The starting design was a nanobody modelled against the L,D-transpeptidase catalytic domain from Chitinophagaceae.

Target sequence: MKKLFFVPFICFITLTSFAPEHMPNGDEKKFPSLLPSVSDESPLVSKWVDSAYSQLKLDSLGLQKNVFFYACKGYQFMLSKNALHKPQLLTICDYSQPSNSKRLYVIDLKEGKVLYNTYVSHGKNSGAIYATSFSNKPESHKSSLGFMITGETYNGKNGYSLHFDGIEPGINDKVRSRDIVMHGSNYVNAQRADEGTSMGRSYGCPAISYNEHKIIIDAIKGGSCFFIYANDKWYASSSRVLNARFDWQLSASLDVTAVNN

Starting nanobody: QVQLQESGGGLVQAGGSLRLSCTTSGFTLSYAVMSWFRQAPGEEREFVGAIVGLFGVTDYADSVKGRFTISRDNAKNTFYLQMNSLKTEDTAVYYCARLVLTYSMKLKAVWGQGTQVTVSS

This is the structural model for those sequences.
Amino acid sequence: MKKLFFVPFICFITLTSFAPEHMPNGDEKKFPSLLPSVSDESPLVSKWVDSAYSQLKLDSLGLQKNVFFYACKGYQFMLSKNALHKPQLLTICDYSQPSNSKRLYVIDLKEGKVLYNTYVSHGKNSGAIYATSFSNKPESHKSSLGFMITGETYNGKNGYSLHFDGIEPGINDKVRSRDIVMHGSNYVNAQRADEGTSMGRSYGCPAISYNEHKIIIDAIKGGSCFFIYANDKWYASSSRVLNARFDWQLSASLDVTAVNN
Amino acid sequence: QVQLQESGGGLVQAGGSLRLSCTTSGFTLSYAVMSWFRQAPGEEREFVGAIVGLFGVTDYADSVKGRFTISRDNAKNTFYLQMNSLKTEDTAVYYCARLVLTYSMKLKAVWGQGTQVTVSS
Repeated sequence: MKKLFFVPFICFITLTSFAPEHMPNGDEKKFPSLLPSVSDESPLVSKWVDSAYSQLKLDSLGLQKNVFFYACKGYQFMLSKNALHKPQLLTICDYSQPSNSKRLYVIDLKEGKVLYNTYVSHGKNSGAIYATSFSNKPESHKSSLGFMITGETYNGKNGYSLHFDGIEPGINDKVRSRDIVMHGSNYVNAQRADEGTSMGRSYGCPAISYNEHKIIIDAIKGGSCFFIYANDKWYASSSRVLNARFDWQLSASLDVTAVNN
Repeated sequence: QVQLQESGGGLVQAGGSLRLSCTTSGFTLSYAVMSWFRQAPGEEREFVGAIVGLFGVTDYADSVKGRFTISRDNAKNTFYLQMNSLKTEDTAVYYCARLVLTYSMKLKAVWGQGTQVTVSS
């Protein structure tokens, strides 16, 4: 088996197509997942993911191990590109969970703990209780998926807000021009979650409770990894980051570059 | 600019121990994927072990498990290989490496200069 390295992610491969890929045979038989599983990776990768997942107690917080594994892949890619000013932070917005569950995870990997686990909205045209439809297109009012870097803050119509920059061309590279930001909302709270009320009410923005928005935004702003995941077939087949395998053992295919100052 | 400098190699009798050091600069060691490799004459470079990121997760080649231990001191920017119960088969040039991703989706090693370890019977 050829070794796939978790770190070798395509840096902005020009994916000019955002069109959905559909299985031609419909629903007669569900094909196995196209995404690599953590159980299929090299021992070093699986040990790392399993150790981090267990130490952070992410199972007890409702985050599936493979979603965490996908987050780790993009995180490692950004680290190797020296793209993160806050490399200790990993934020996961897991739209595979219903909007009335605590599906936002702000993780401090240096301290080995989850700083925040709370509710987050999705775009109103992405669905109600579940986000099931996504877009990179302007004015779609749908959420975008994939890996982003947090940017600067500003005060806008929704108060204190946080910009993102997408790093997956054709998937989320328009989030900044679409003004997709993290902000507070009165519609995101525990009472609405307990009542089973949908939190898909933004125009594509991940919105959180006004009770928490300032402290969470202040923690993650200024160059941290932000990952938005969903069980979306097109994203699963299109994301080079999610489809890459990582083997941290060197192979004959590694480029040997002399370090000479 | 990334720099890696190995030290601590030498001659040791079988059953003995050595500790290799790799002094690093130009990157933050605690976030890095760091590895030791070795190369015997006429052989390809062979994976010895690695340590990954903030949780310090390690893995080792089967040939060295239980005998070799990787560690690091992030405050000193130093990456270590403790080698115990050395065998003549452990004779090689030992290389420190930092593993990084290239734009072409290939994992690239940034290598040190290497340090010779010779295990006599």

Its CDR2 lay along the target helix bearing L44, K47 and W48, while CDR1 reached L79, P87 and Q88. CDR3 covered the target's F77 and K81 and a hydrophobic stretch of loop around F246 and W248. Numbering is sequential along each chain and follows no antibody scheme. All structures and outcomes here were predicted by computer, and binding was never measured.

The first candidate carried L107V in CDR3, where leucine rested against the target's F246, W248 and L254. Predicted affinity fell sharply, and no reliable pose emerged. Valine is shorter and branches at the beta carbon, next to the backbone, so it probably fitted this hydrophobic patch poorly.

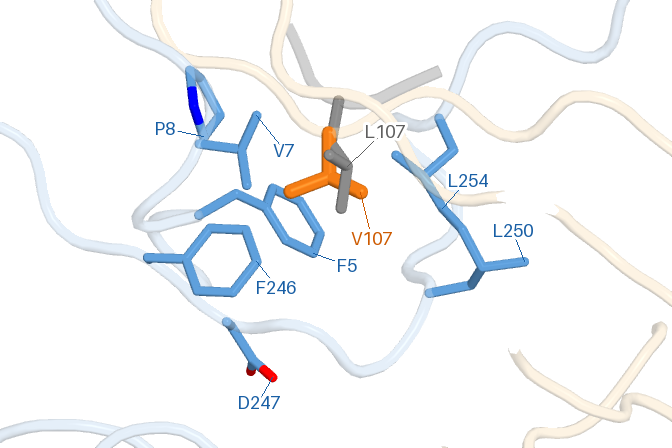
L107V laid onto the earlier pose near target F246 and L254, with the old side chain gray, the new one orange and target residues blue. Dashes in these pictures mark polar contacts in a single prediction; a bond that most other predictions lack is treated as absent in the text.

V57P replaced a CDR2 valine that touched the target's K47 and W48. The swap was predicted to be very harmful, leaving the nanobody's placement uncertain. Proline may have distorted the backbone beside binder T58, which hydrogen-bonded to target K47.

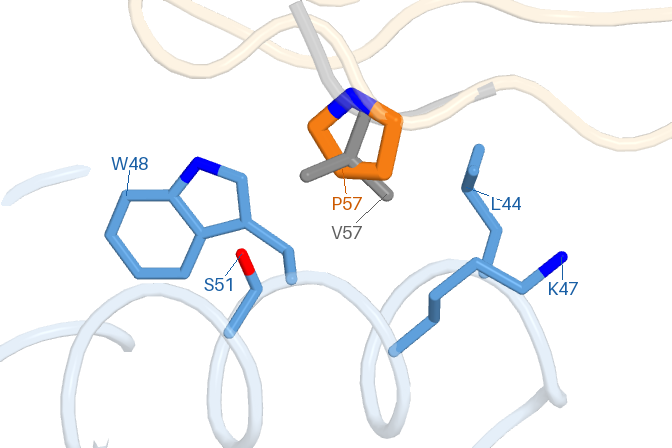
V57P beside target L44, K47, W48 and S51.

In CDR1, Y31N changed the tyrosine lying against target L79, P87 and Q88. This candidate came out far behind in the prediction and had no dependable pose. A small amide probably could not replace the ring's broad packing surface.

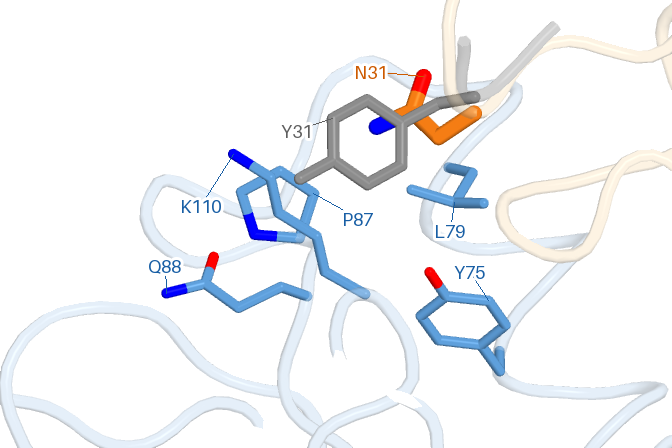
Y31N beside target L79, P87 and Q88.

Y31F removed only the hydroxyl from that same tyrosine. Predicted binding was reduced, though less severely, and the pose was again uncertain. The comparison suggested that both ring and hydroxyl mattered, although the contacts showed no specific role for the hydroxyl.

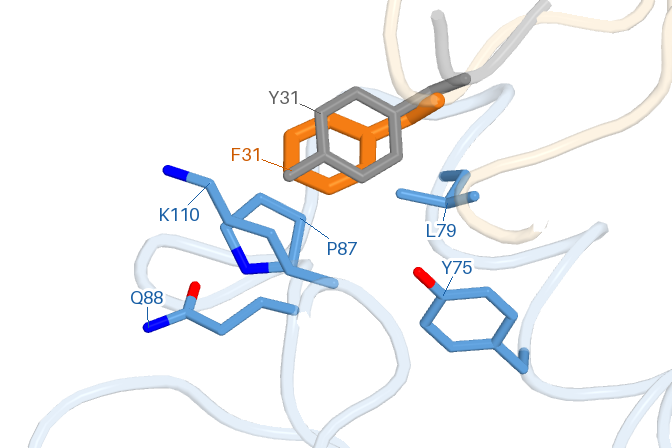
Y31F beside target L79, P87 and Q88.

L54V shortened a CDR2 leucine in contact with target L109 and K110. Predicted binding was essentially unchanged. Valine kept the L109 contact, suggesting that reaching K110 mattered little. The swap was not retained, so the starting design remained the parent sequence, the best so far and the basis for each new candidate.

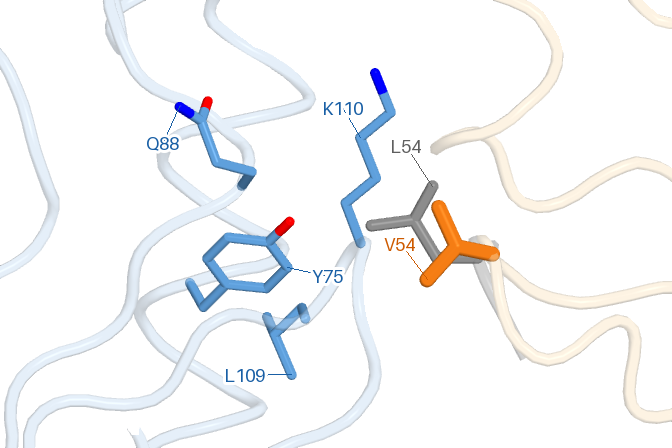
L54V near target L109 and K110.

Y103D put an acid in place of the CDR3 tyrosine that leaned on target K81. Predicted affinity increased, and this candidate became the parent sequence. The aspartate formed a salt bridge with K81, whose positive charge was probably better served by a carboxylate than by a neutral ring.

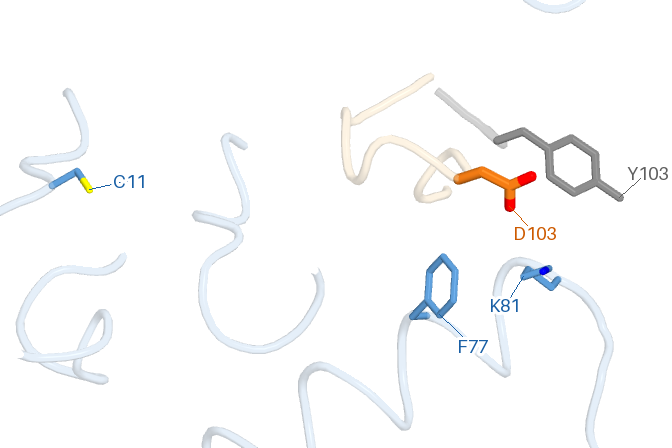
Y103D near target F77 and K81.

L99V altered a CDR3 leucine that had touched target W248 at the start but had no consistent partner in the new parent sequence. Predicted affinity decreased steeply, and the complex could not be modelled with confidence. Direct contacts did not explain this; leucine may have supported the loop's shape.

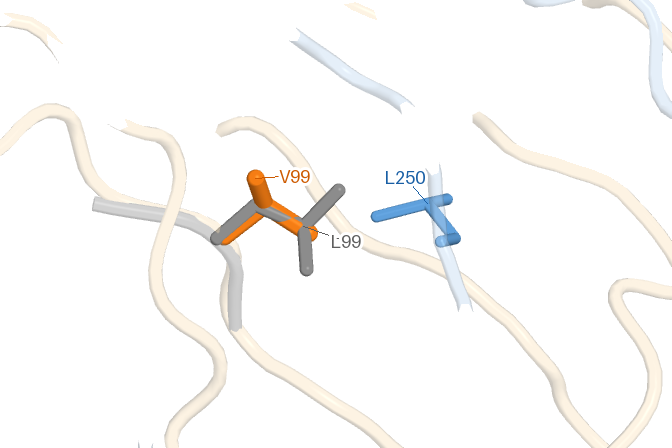
L99V laid onto the earlier pose near target L250.

L101I rearranged a CDR3 side chain that met target F77 and F246, at a position with a backbone hydrogen bond to target S80. The candidate came out far ahead in the prediction, and the swap joined Y103D in the parent sequence. Isoleucine kept those contacts and added target Q76 and W248. Elsewhere, binder F37 gained contact with target S251, and binder L107 with target L254. Since the two side chains are isomers, the benefit probably came from shape.

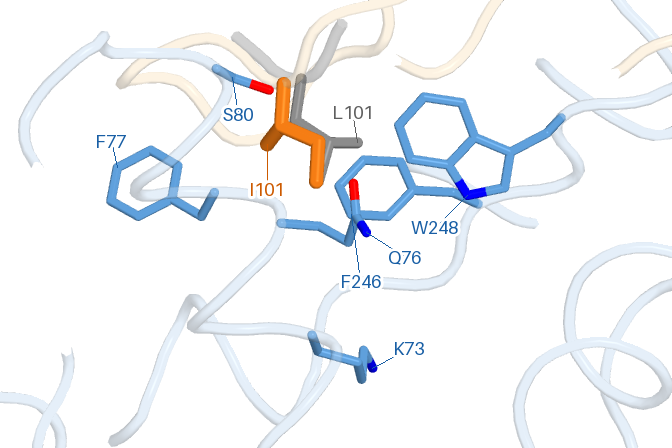
L101I among target Q76, F77, S80, F246 and W248.

L107I made the same exchange at the leucine facing target F246, W248 and L254. Predicted binding was greatly reduced, with no trustworthy pose. Isoleucine preserves leucine's volume but shares valine's beta branch, so this site appeared to need branching farther from the backbone.

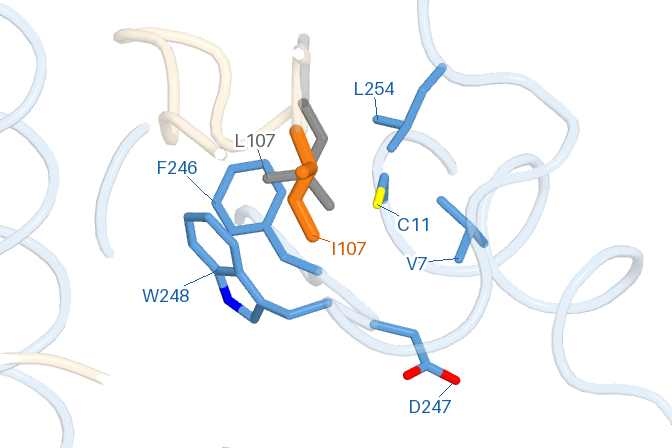
L107I laid onto the earlier pose near target F246, W248 and L254.

M105L replaced the CDR3 methionine nestled among target F77, R240, V241 and A244. A large fall in predicted affinity followed. The pose shifted, leucine found no stable partner, and contacts were lost from binder F37 to target S251 and L254 and from binder V100 to target S80. Methionine's flexible, unbranched chain may have entered a space that leucine could not.

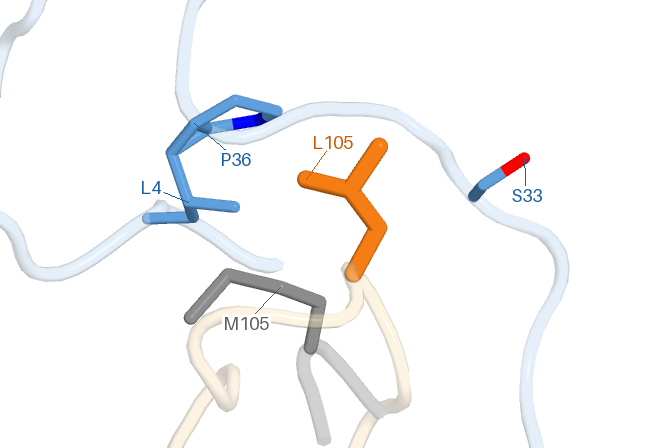
M105L near target L4, S33 and P36, with the old binder laid onto the new pose.

V52I added a carbon to the CDR2 valine touching target L44 and W48. It was predicted to be strongly harmful. The nanobody adopted a different pose, with isoleucine against target S33 and S251. Perhaps the original site had no room for extra bulk on a beta-branched side chain.

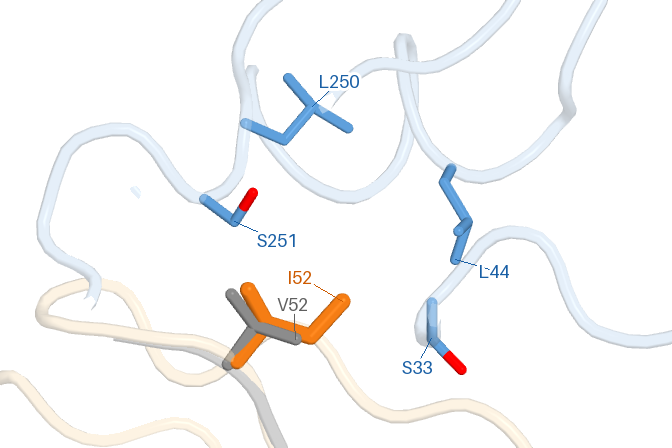
V52I with target S33, L44 and S251, the old binder laid onto the new pose.

L99Y introduced a ring where leucine, in the current parent sequence, rested on target W248. Predicted affinity decreased. Tyrosine still touched W248 and also hydrogen-bonded to its backbone, but binder F37 lost target L254 and binder V100 lost target S80. Accommodating the ring probably cost more than the new bond supplied.

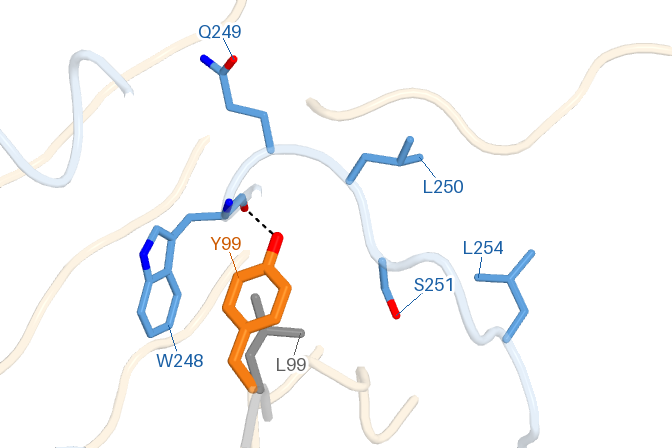
L99Y near target W248, Q249 and L254.

Y31K placed a positive charge where the CDR1 tyrosine met target L79, P87 and Q88. The prediction put this candidate far behind. Lysine formed a salt bridge with target E111, but in a different pose. As with asparagine, losing the ring probably undermined the original packing.

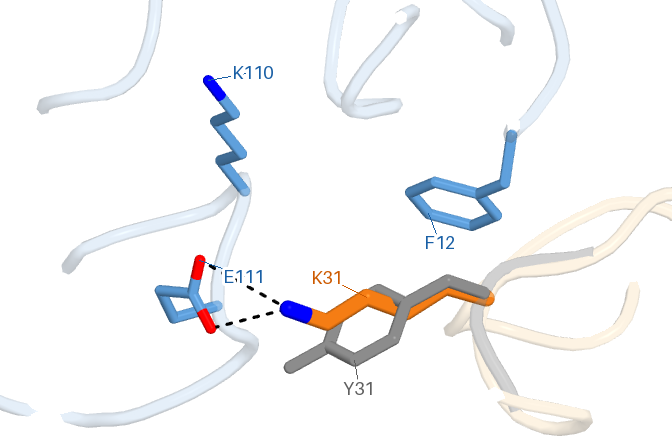
Y31K near target K110 and E111, with the old binder laid onto the new pose.

D103G removed the side chain from a residue that made a salt bridge with target K81 and a backbone hydrogen bond to target R240. Predicted affinity fell steeply, and the pose became unreliable. Loss of the charge pair was a likely cause, and glycine may also have loosened CDR3.

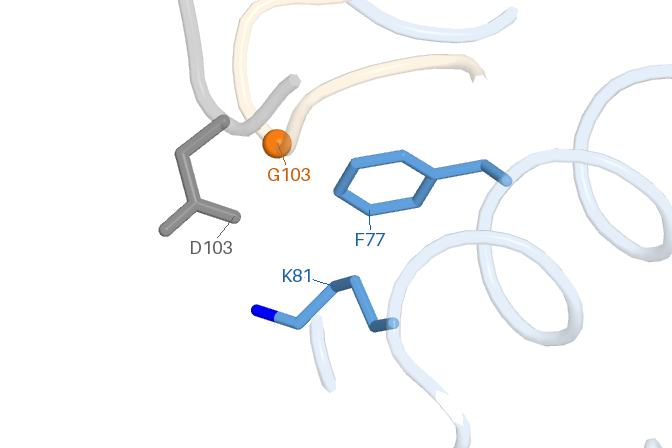
D103G laid onto the earlier pose near target F77 and K81.

V52M put a longer side chain in place of the valine against target L44 and W48. Predicted binding improved, and the swap entered the parent sequence. Methionine kept both contacts and extended to target V45 and Q76. Unlike isoleucine, it is slender near the backbone, which may have let it reach farther without crowding the helix.

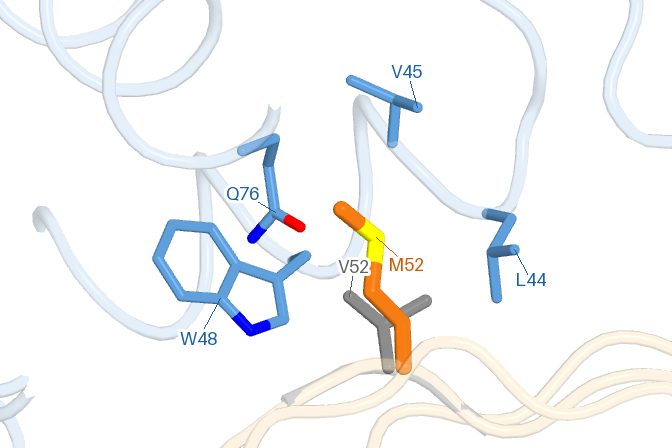
V52M among target L44, V45, W48 and Q76.

T102P changed a CDR3 threonine that only grazed target F77. The swap was predicted to be very harmful and gave no convincing pose. So slight a contact hardly explained the loss; proline more likely strained the backbone between binder I101 and D103.

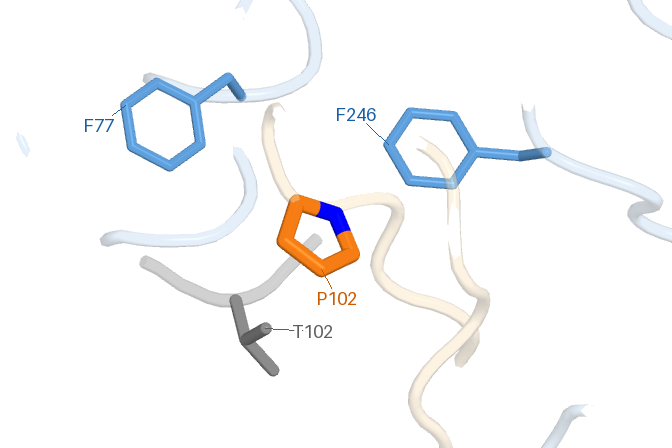
T102P laid onto the earlier pose near target F77 and F246.

The best design overall combined V52M, L101I and Y103D. It came out far ahead of the starting design in the prediction, with a confidently modelled interface.

Final nanobody: QVQLQESGGGLVQAGGSLRLSCTTSGFTLSYAVMSWFRQAPGEEREFVGAIMGLFGVTDYADSVKGRFTISRDNAKNTFYLQMNSLKTEDTAVYYCARLVITDSMKLKAVWGQGTQVTVSS

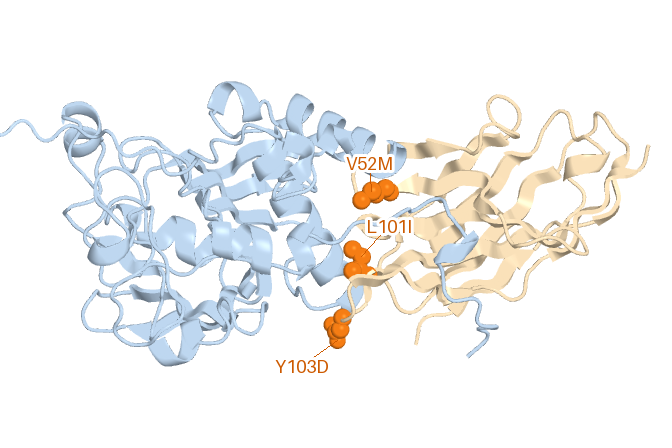
The whole final complex, with the target pale blue, the binder pale orange and the side chains changed by V52M, L101I and Y103D as orange spheres.

For this target, the predictions favored hydrophobic side chains of particular shapes. In CDR3, these were isoleucine at 101, methionine at 105 and leucine at 99 and 107, together covering the target's F77, F246 and W248. They also favored aspartate at binder position 103 opposite target K81, methionine at 52 against target L44 and W48, and tyrosine at 31 against target L79, P87 and Q88. Binder position 54 accepted either leucine or valine.

The same predictions argued against proline at binder positions 57 and 102, glycine at 103, beta branching at 107, valine or tyrosine at 99, leucine at 105, isoleucine at 52, and every replacement tried at 31. A new hydrogen bond or salt bridge brought no predicted gain when the surrounding packing or the pose was lost with it.